Engineer: The target is antibiotic biosynthesis monooxygenase from an Anaerolineae bacterium.

Target sequence: MIVIHVVVSIKPEYQAEFVSQEQKFMAAAQQMAGCRSFSLYKDVHQENTFAIYETWETSADFENYQQSDLFSQYRQSIGPMLMGEPTSNYYNAAPLTN

Starting nanobody, numbered sequentially along the chain: QVQLQESGGGLVQAGGSLRLSCAVSGSISSIIDMGWYRQAPGKQREFVASILATGSTLYRDSVKGRFTISRDNAKNTVYLQMNSLKPEDTAVYYCNALTRSSQPRFRVEDYWGQGTQVTVSS

This is the structural model for those sequences.
Amino acid sequence: MIVIHVVVSIKPEYQAEFVSQEQKFMAAAQQMAGCRSFSLYKDVHQENTFAIYETWETSADFENYQQSDLFSQYRQSIGPMLMGEPTSNYYNAAPLTN
Amino acid sequence: QVQLQESGGGLVQAGGSLRLSCAVSGSISSIIDMGWYRQAPGKQREFVASILATGSTLYRDSVKGRFTISRDNAKNTVYLQMNSLKPEDTAVYYCNALTRSSQPRFRVEDYWGQGTQVTVSS
């Protein structure tokens, strides 16, 4: 299982718009082959900071997503809202429970 | 590890046309998409157009129907045909390539050209 952890900092004037756009994007991304979860979290201690967690069944599923029109449209939509480069971390993981 | 070199900018009257070119070299097989961005003085860089390796194209709404992005794979060159130019199109235009690395896997990187000035007079 592939896990992606993305930390983004969003310009103060775009906070509400970012959340709205991200919710629409996540709904579409969850329909893609191999997407198991796609979630947005807000950092309660850092006012402009969000985390995005994604889980994908395979490396190929995630790579196909990265090459999709959906990914390209998302990147271009949120690009102006960012306060710098997102931090992305990638893991090959298995549950320790279940 | 791609290099991008823009050309074709200049001064044009409103209603005129320009064609921008972006020559690409280096690790071309790693490219996910290519595109054009622009930046006017005192403003943020903004998306203009992109073309995926598949040939799919995306446009900023304000340029749809006036601008056309295309690619010549034999020359490794991406073009932006800009028609019906308006004073608000005045900016430095940057070529962009988005690449995906195999080492480390999944890492996505943007590469930028140095920019070419487009000035549209009224």
């Amino acid at each position: 299982m592939i896990v992606i952890h993305v930390v983004v900092s969003i310009k103060p004037e775009y906070q509400a718009e970012f959340v709205s756009q991200e919710q629409k994007f996540m709904a579409a991304a969850q329909q893609m082959a191999g997407c198991r979860s796609f979630s947005l979290y807000k950092d309660v201690h850092q006012e402009n900071t969000f985390a995005i967690y994604e889980t994908w069944e395979t490396s190929a599923d995630f790579e196909n997503y990265q090459q999709s029109d959906l990914f390209s449209q998302y990147r271009q939509s949120i690009g102006p809202m960012l306060m710098g480069e997102p931090t992305s971390n990638y893991y090959n993981a298995a549950p320790l429970t279940n | 590890q791609v290099q991008l070199q823009e050309s074709g900018g200049g001064l044009v009257q409103a209603g005129g046309s320009l064609r921008l070119s972006c020559a690409v070299s280096g690790s071309i097989s790693s490219i996910i998409d290519m595109g054009w961005y622009r930046q006017a003085p005192g403003k943020q860089r903004e998306f203009v157009a992109s073309i995926l390796a598949t040939g799919s194209t995306l446009y900023r709404d304000s340029v749809k129907g006036r601008f056309t992005i295309s690619r010549d794979n034999a020359k490794n060159t991406v073009y932006l045909q800009m028609n019906s130019l308006k004073p608000e199109d005045t900016a430095v235009y940057y070529c962009n390539a988005l690449t995906r690395s195999s080492q480390p896997r999944f890492r996505v990187e943007d590469y930028w050209g140095q920019g070419t000035q487009v000035t549209v007079s009224s």

Analyst: All structures and binding outcomes here are computer predictions, not measurements.

Engineer: The first trial changes valine 108 to leucine in the binder's CDR3. How does it fare?

Analyst: It outperforms the starting design in silico by a wide margin and becomes the current lead. The start has no reliable placement on the target, whereas Leu108 rests against Phe71 in a target helix. Leucine's extra reach probably lets it meet that hydrophobic ring.

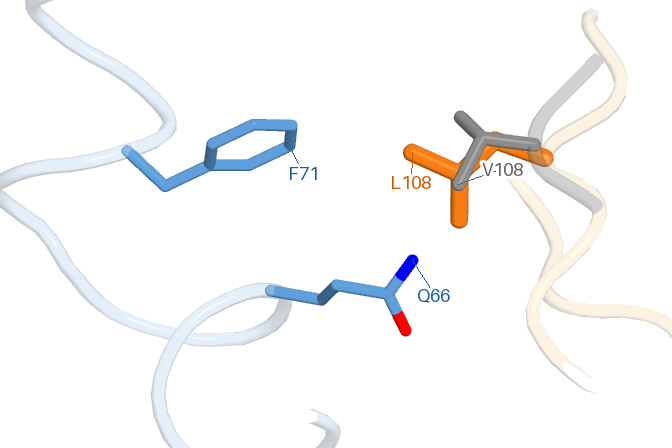
Valine 108 to leucine near target Gln66 and Phe71, with the old side chain gray, the new one orange and target residues blue. These views use one predicted model apiece and draw its polar contacts as dashes; the text counts only contacts that most of the models share.

Engineer: What about arginine 100 to tryptophan, also in CDR3?

Analyst: That underperforms the current lead badly in silico. Arg100 lies against target Glu63 and Gln67 and hydrogen bonds to Gln66 and the Glu63 backbone. With tryptophan, no dependable pose emerges, perhaps because a rigid ring cannot reproduce those polar contacts.

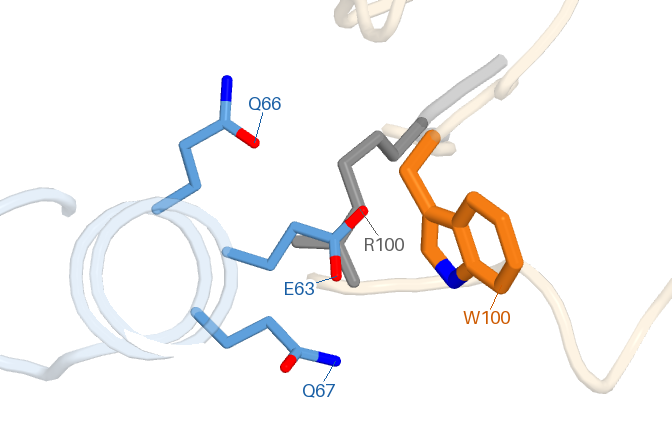
Arginine 100 to tryptophan, overlaid on the earlier pose beside target Glu63, Gln66 and Gln67.

Engineer: And leucine 58 to tyrosine, in CDR2?

Analyst: In silico, it underperforms. Leu58 sits against target Ser72 and Gln73, while tyrosine keeps only Gln73. The larger ring may fit this helical surface less well.

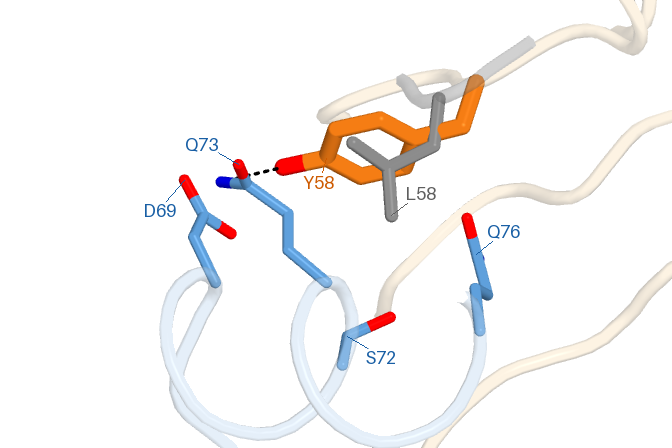
Leucine 58 to tyrosine near target Asp69, Ser72, Gln73 and Gln76.

Engineer: Suppose we pair leucine 58 to histidine with leucine 108 to methionine.

Analyst: The pair performs on a par with the current lead in silico and is not kept. His58 trades target Ser72 for Asp69 and retains Gln73. Met108 keeps Phe71 and adds Gln66. The hydrogen bond to target Gln76 passes from binder Tyr37 to Ser50. These exchanges may balance out.

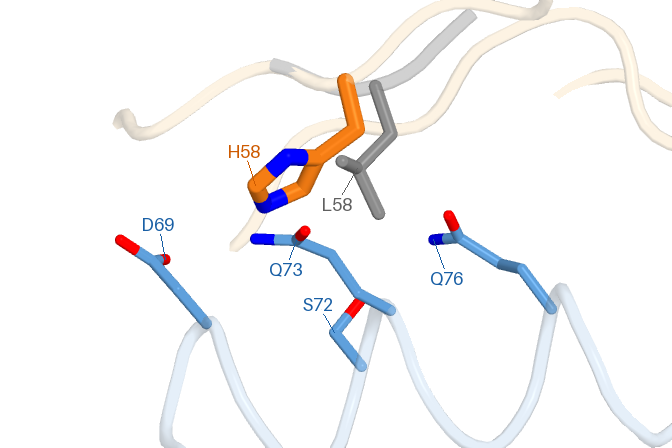
Leucine 58 to histidine near target Asp69, Ser72, Gln73 and Gln76.

Engineer: How does arginine 100 to glutamine do?

Analyst: It underperforms heavily in silico, and the binder's placement becomes uncertain. Glutamine can hydrogen bond, but it is shorter and neutral, so arginine's contacts around target Glu63 and Gln66 seem to need more than polarity.

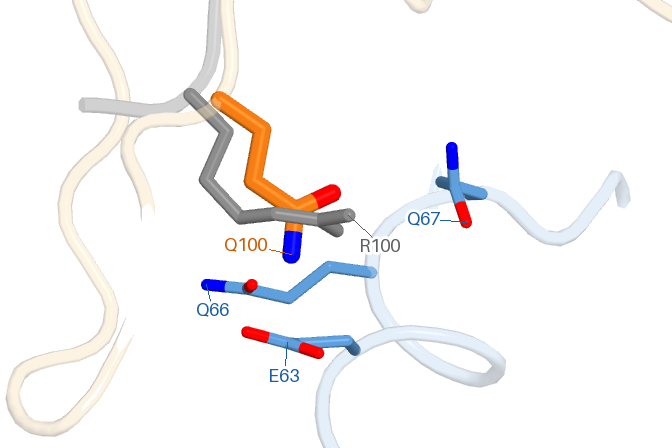
Arginine 100 to glutamine, overlaid on the earlier pose beside target Glu63, Gln66 and Gln67.

Engineer: Next come aspartate 33 to serine in CDR1 and leucine 52 to glycine in CDR2.

Analyst: Together they underperform in silico. Asp33 forms a salt bridge with target Arg75, whereas Ser33 only grazes Ser72 and Gln76. Gly52 gives up leucine's contact with target Asp69 and Ser72. Binder Leu58 also leaves Ser72, though the Phe106 backbone gains a hydrogen bond to target Tyr90. Either mutation could be responsible.

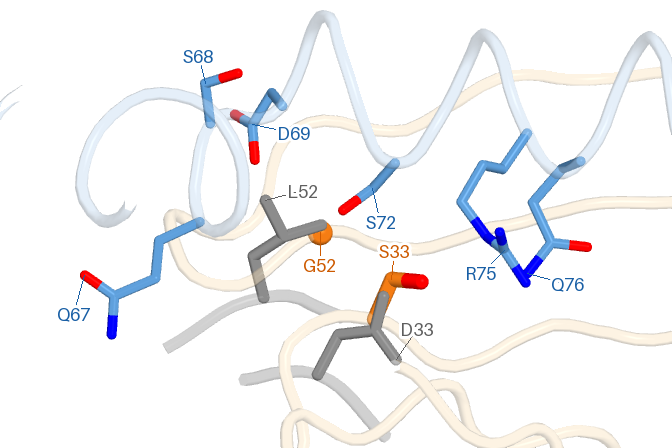
Leucine 52 to glycine and aspartate 33 to serine near target Gln67, Ser68, Asp69, Ser72, Arg75 and Gln76.

Engineer: What happens with phenylalanine 106 to glutamine, in CDR3?

Analyst: The variant severely underperforms in silico. Phe106 nestles among target Ser59, Phe62, Glu63 and Tyr90, with its backbone hydrogen bonded to Gln66. Glutamine leaves no credible pose, suggesting that this partly aromatic patch prefers a nonpolar partner.

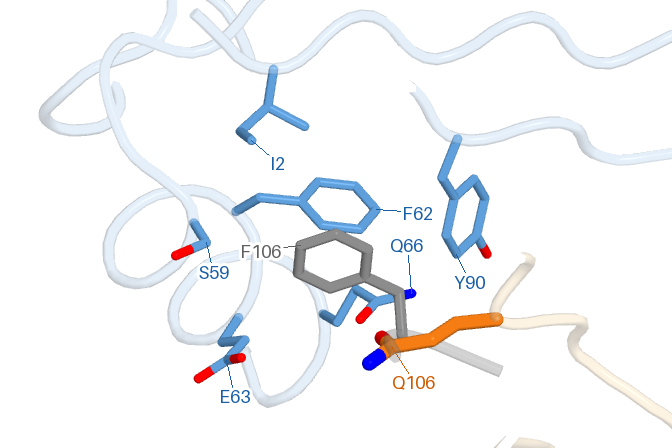
Phenylalanine 106 to glutamine near target Ile2, Ser59, Phe62, Glu63, Gln66 and Tyr90.

Engineer: Take serine 50 to isoleucine with leucine 52 to valine, both in CDR2.

Analyst: They roughly match the current lead in silico, so it stays. Ser50 only brushes target Ser72, while Ile50 leans on Gln76. The shorter Val52 loosens leucine's contact with Asp69 and Ser72, and binder Leu58 switches from Ser72 to Gln76. One gain may offset one loss.

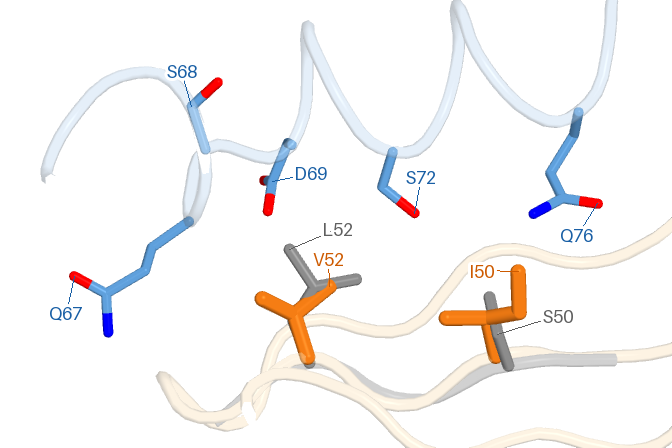
Leucine 52 to valine and serine 50 to isoleucine near target Gln67, Ser68, Asp69, Ser72 and Gln76.

Engineer: And serine 56 to threonine in CDR2, with phenylalanine 106 to leucine?

Analyst: This combination underperforms sharply in silico. Ser56 hydrogen bonds to target Asp69 and Phe106 occupies the patch by Phe62 and Tyr90, but the variant has no trustworthy pose. Threonine adds a methyl group and leucine removes a ring, and this trial cannot separate their effects.

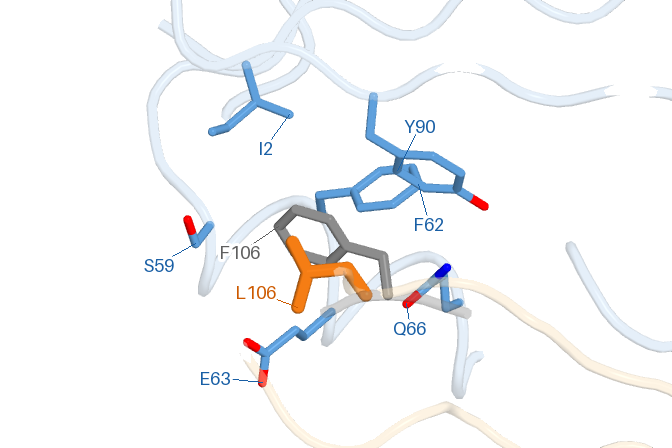
Phenylalanine 106 to leucine near target Ile2, Ser59, Phe62, Glu63, Gln66 and Tyr90.

Engineer: What does phenylalanine 106 to asparagine give?

Analyst: A design that greatly underperforms in silico, again without a settled pose. Like glutamine, asparagine offers a polar amide, probably a poor substitute beside target Phe62 and Tyr90.

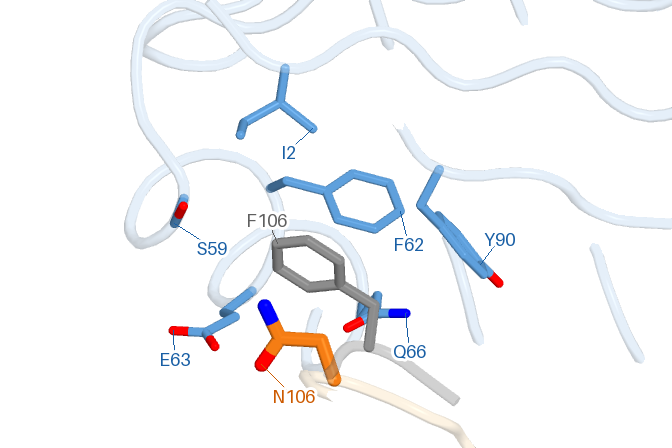
Phenylalanine 106 to asparagine, overlaid on the earlier pose beside target Ile2, Ser59, Phe62, Glu63, Gln66 and Tyr90.

Engineer: Now leucine 98 to serine, in CDR3.

Analyst: It underperforms by a large margin in silico. Leu98 lies against target Arg75, and serine substitutes a hydrogen bond. Binder Arg100 meanwhile loses its bond to the Glu63 backbone and its contact with Gln67. Leucine's bulk may help position the loop.

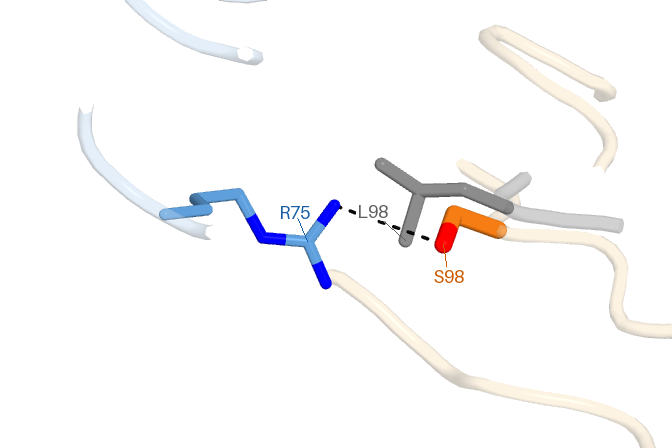
Leucine 98 to serine beside target Arg75.

Engineer: How about arginine 100 to tyrosine?

Analyst: In silico it underperforms drastically. The binder adopts a different pose, with Tyr100 against target Gln31 instead of Glu63, Gln66 and Gln67. Arginine's length and charge appear important for holding the earlier placement.

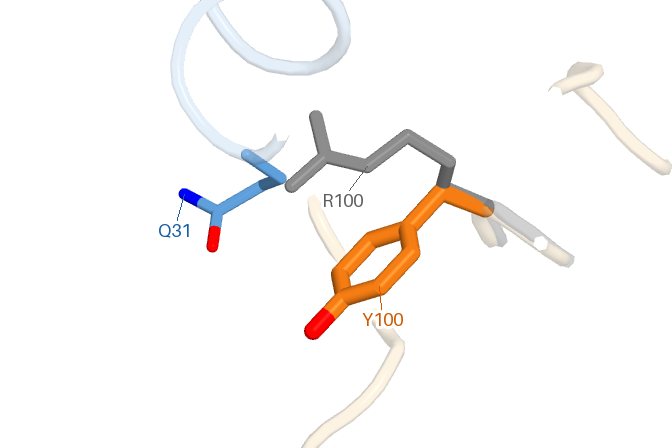
Arginine 100 to tyrosine near target Gln31, with the old binder overlaid on the new pose.

Engineer: And arginine 105 to tyrosine, further along CDR3?

Analyst: That mutation underperforms in silico. Arg105 makes a salt bridge with target Glu63, while the neutral tyrosine merely skims Tyr90. Binder Leu58 also loses target Ser72. The missing charge pair is the likely cost.

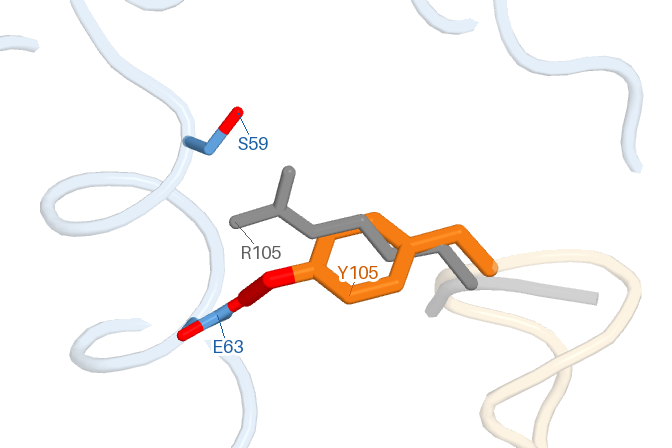
Arginine 105 to tyrosine near target Ser59 and Glu63.

Engineer: What follows from leucine 98 to glutamate?

Analyst: The design underperforms steeply in silico. Although glutamate could in principle pair with target Arg75, the pose shifts and Glu98 hydrogen bonds to Ser20. Binder Leu52 loses target Asp69 and Ser72, and Ser56 loses its bond to Asp69. Position 98 seems to need nonpolar contact.

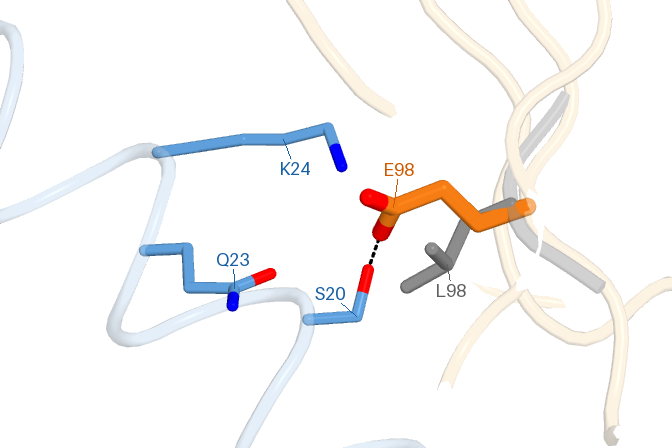
Leucine 98 to glutamate near target Ser20, Gln23 and Lys24, with the old binder overlaid on the new pose.

Engineer: What follows from aspartate 33 to glutamate?

Analyst: It outperforms in silico and becomes the current lead. Glu33 preserves the salt bridge with target Arg75 and adds a hydrogen bond to Ser72. The extra methylene probably lets the carboxylate reach both residues on the helix.

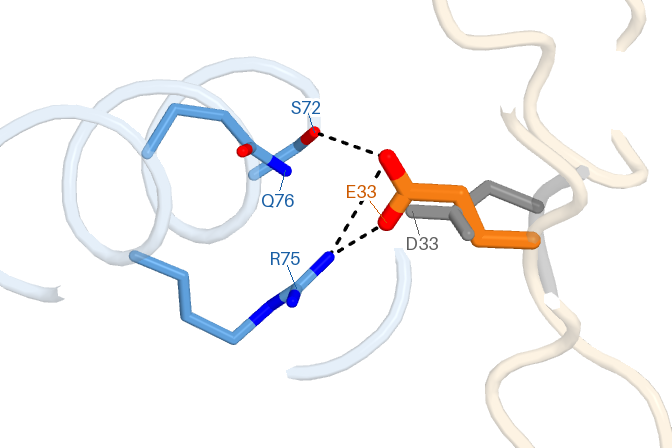
Aspartate 33 to glutamate near target Ser72, Arg75 and Gln76.

Engineer: Then arginine 107 to lysine, in CDR3?

Analyst: It is about level with the current lead in silico and is left out. Both positively charged side chains make only glancing contact with target Tyr90, so there seems little to gain or lose.

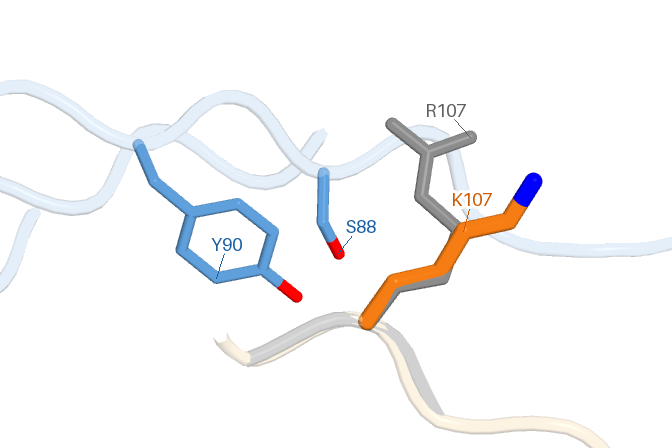
Arginine 107 to lysine near target Ser88 and Tyr90.

Engineer: How does leucine 98 to valine compare?

Analyst: Valine underperforms in silico. It still touches target Arg75, so the contacts do not explain the drop. Its shorter, branched side chain may fill the space less well.

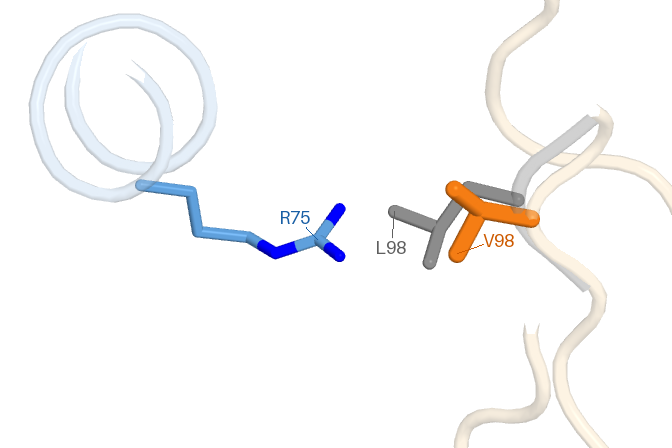
Leucine 98 to valine beside target Arg75.

Engineer: And proline 104 to asparagine with phenylalanine 106 to leucine, both in CDR3?

Analyst: This pair outperforms the current lead in silico and replaces it. Pro104 has no consistent target contact, while Asn104 lightly touches Tyr90. Leu106 keeps target Phe62, Glu63, Tyr90 and the backbone bond to Gln66, but loses Ile2 and Ser59. Binder Arg107 now settles against Tyr90, and Arg100 loses its packing with Gln67.

Removing proline may let the loop adjust, but neither mutation earns the credit alone. Leu106 also appeared in the poorly performing Thr56 variant, so its effect may depend on the surrounding sequence.

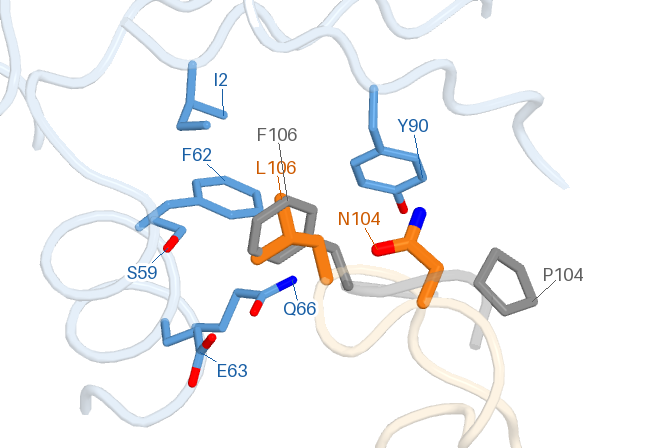
Phenylalanine 106 to leucine and proline 104 to asparagine near target Ile2, Ser59, Phe62, Glu63, Gln66 and Tyr90.

Engineer: Which design is best overall?

Analyst: That last one, carrying Glu33, Asn104, Leu106 and Leu108. It far outperforms the start in silico, with a confidently predicted interface.

Final sequence: QVQLQESGGGLVQAGGSLRLSCAVSGSISSIIEMGWYRQAPGKQREFVASILATGSTLYRDSVKGRFTISRDNAKNTVYLQMNSLKPEDTAVYYCNALTRSSQNRLRLEDYWGQGTQVTVSS

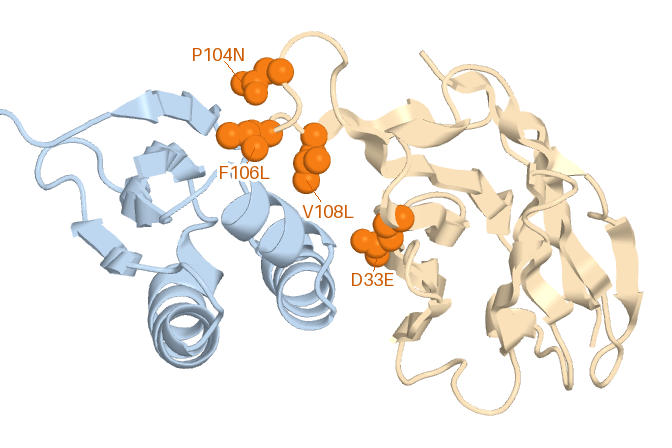
The final complex, with the target pale blue, the binder pale orange and side chains that differ from the start as orange spheres.

Engineer: So what does this target want from a binder?

Analyst: The predictions favor a binder covering the largely helical stretch from target Phe62 to Gln76, plus Tyr90 on a strand. They favor complementary charges: binder Arg100 hydrogen bonding to the Glu63 backbone, Gln66 and Gln67, Arg105 pairing with Glu63, and Glu33 reaching Arg75 and Ser72.

They also favor nonpolar side chains: Leu98 against target Arg75, leucine or phenylalanine at 106 by Phe62 and Tyr90, depending on context, and Leu108, which first meets Phe71 and ends up against Gln66. In support, binder Ile32 contacts target Gln67, Leu52 meets Ser68, Ser56 bonds to Asp69, Leu58 touches Gln73, and framework Tyr37 and Phe47 engage Gln76.

The predictions argue against replacing Arg100, putting tyrosine at 58 or 105, placing polar residues at 98 or 106, and shortening 98 or 108 to valine.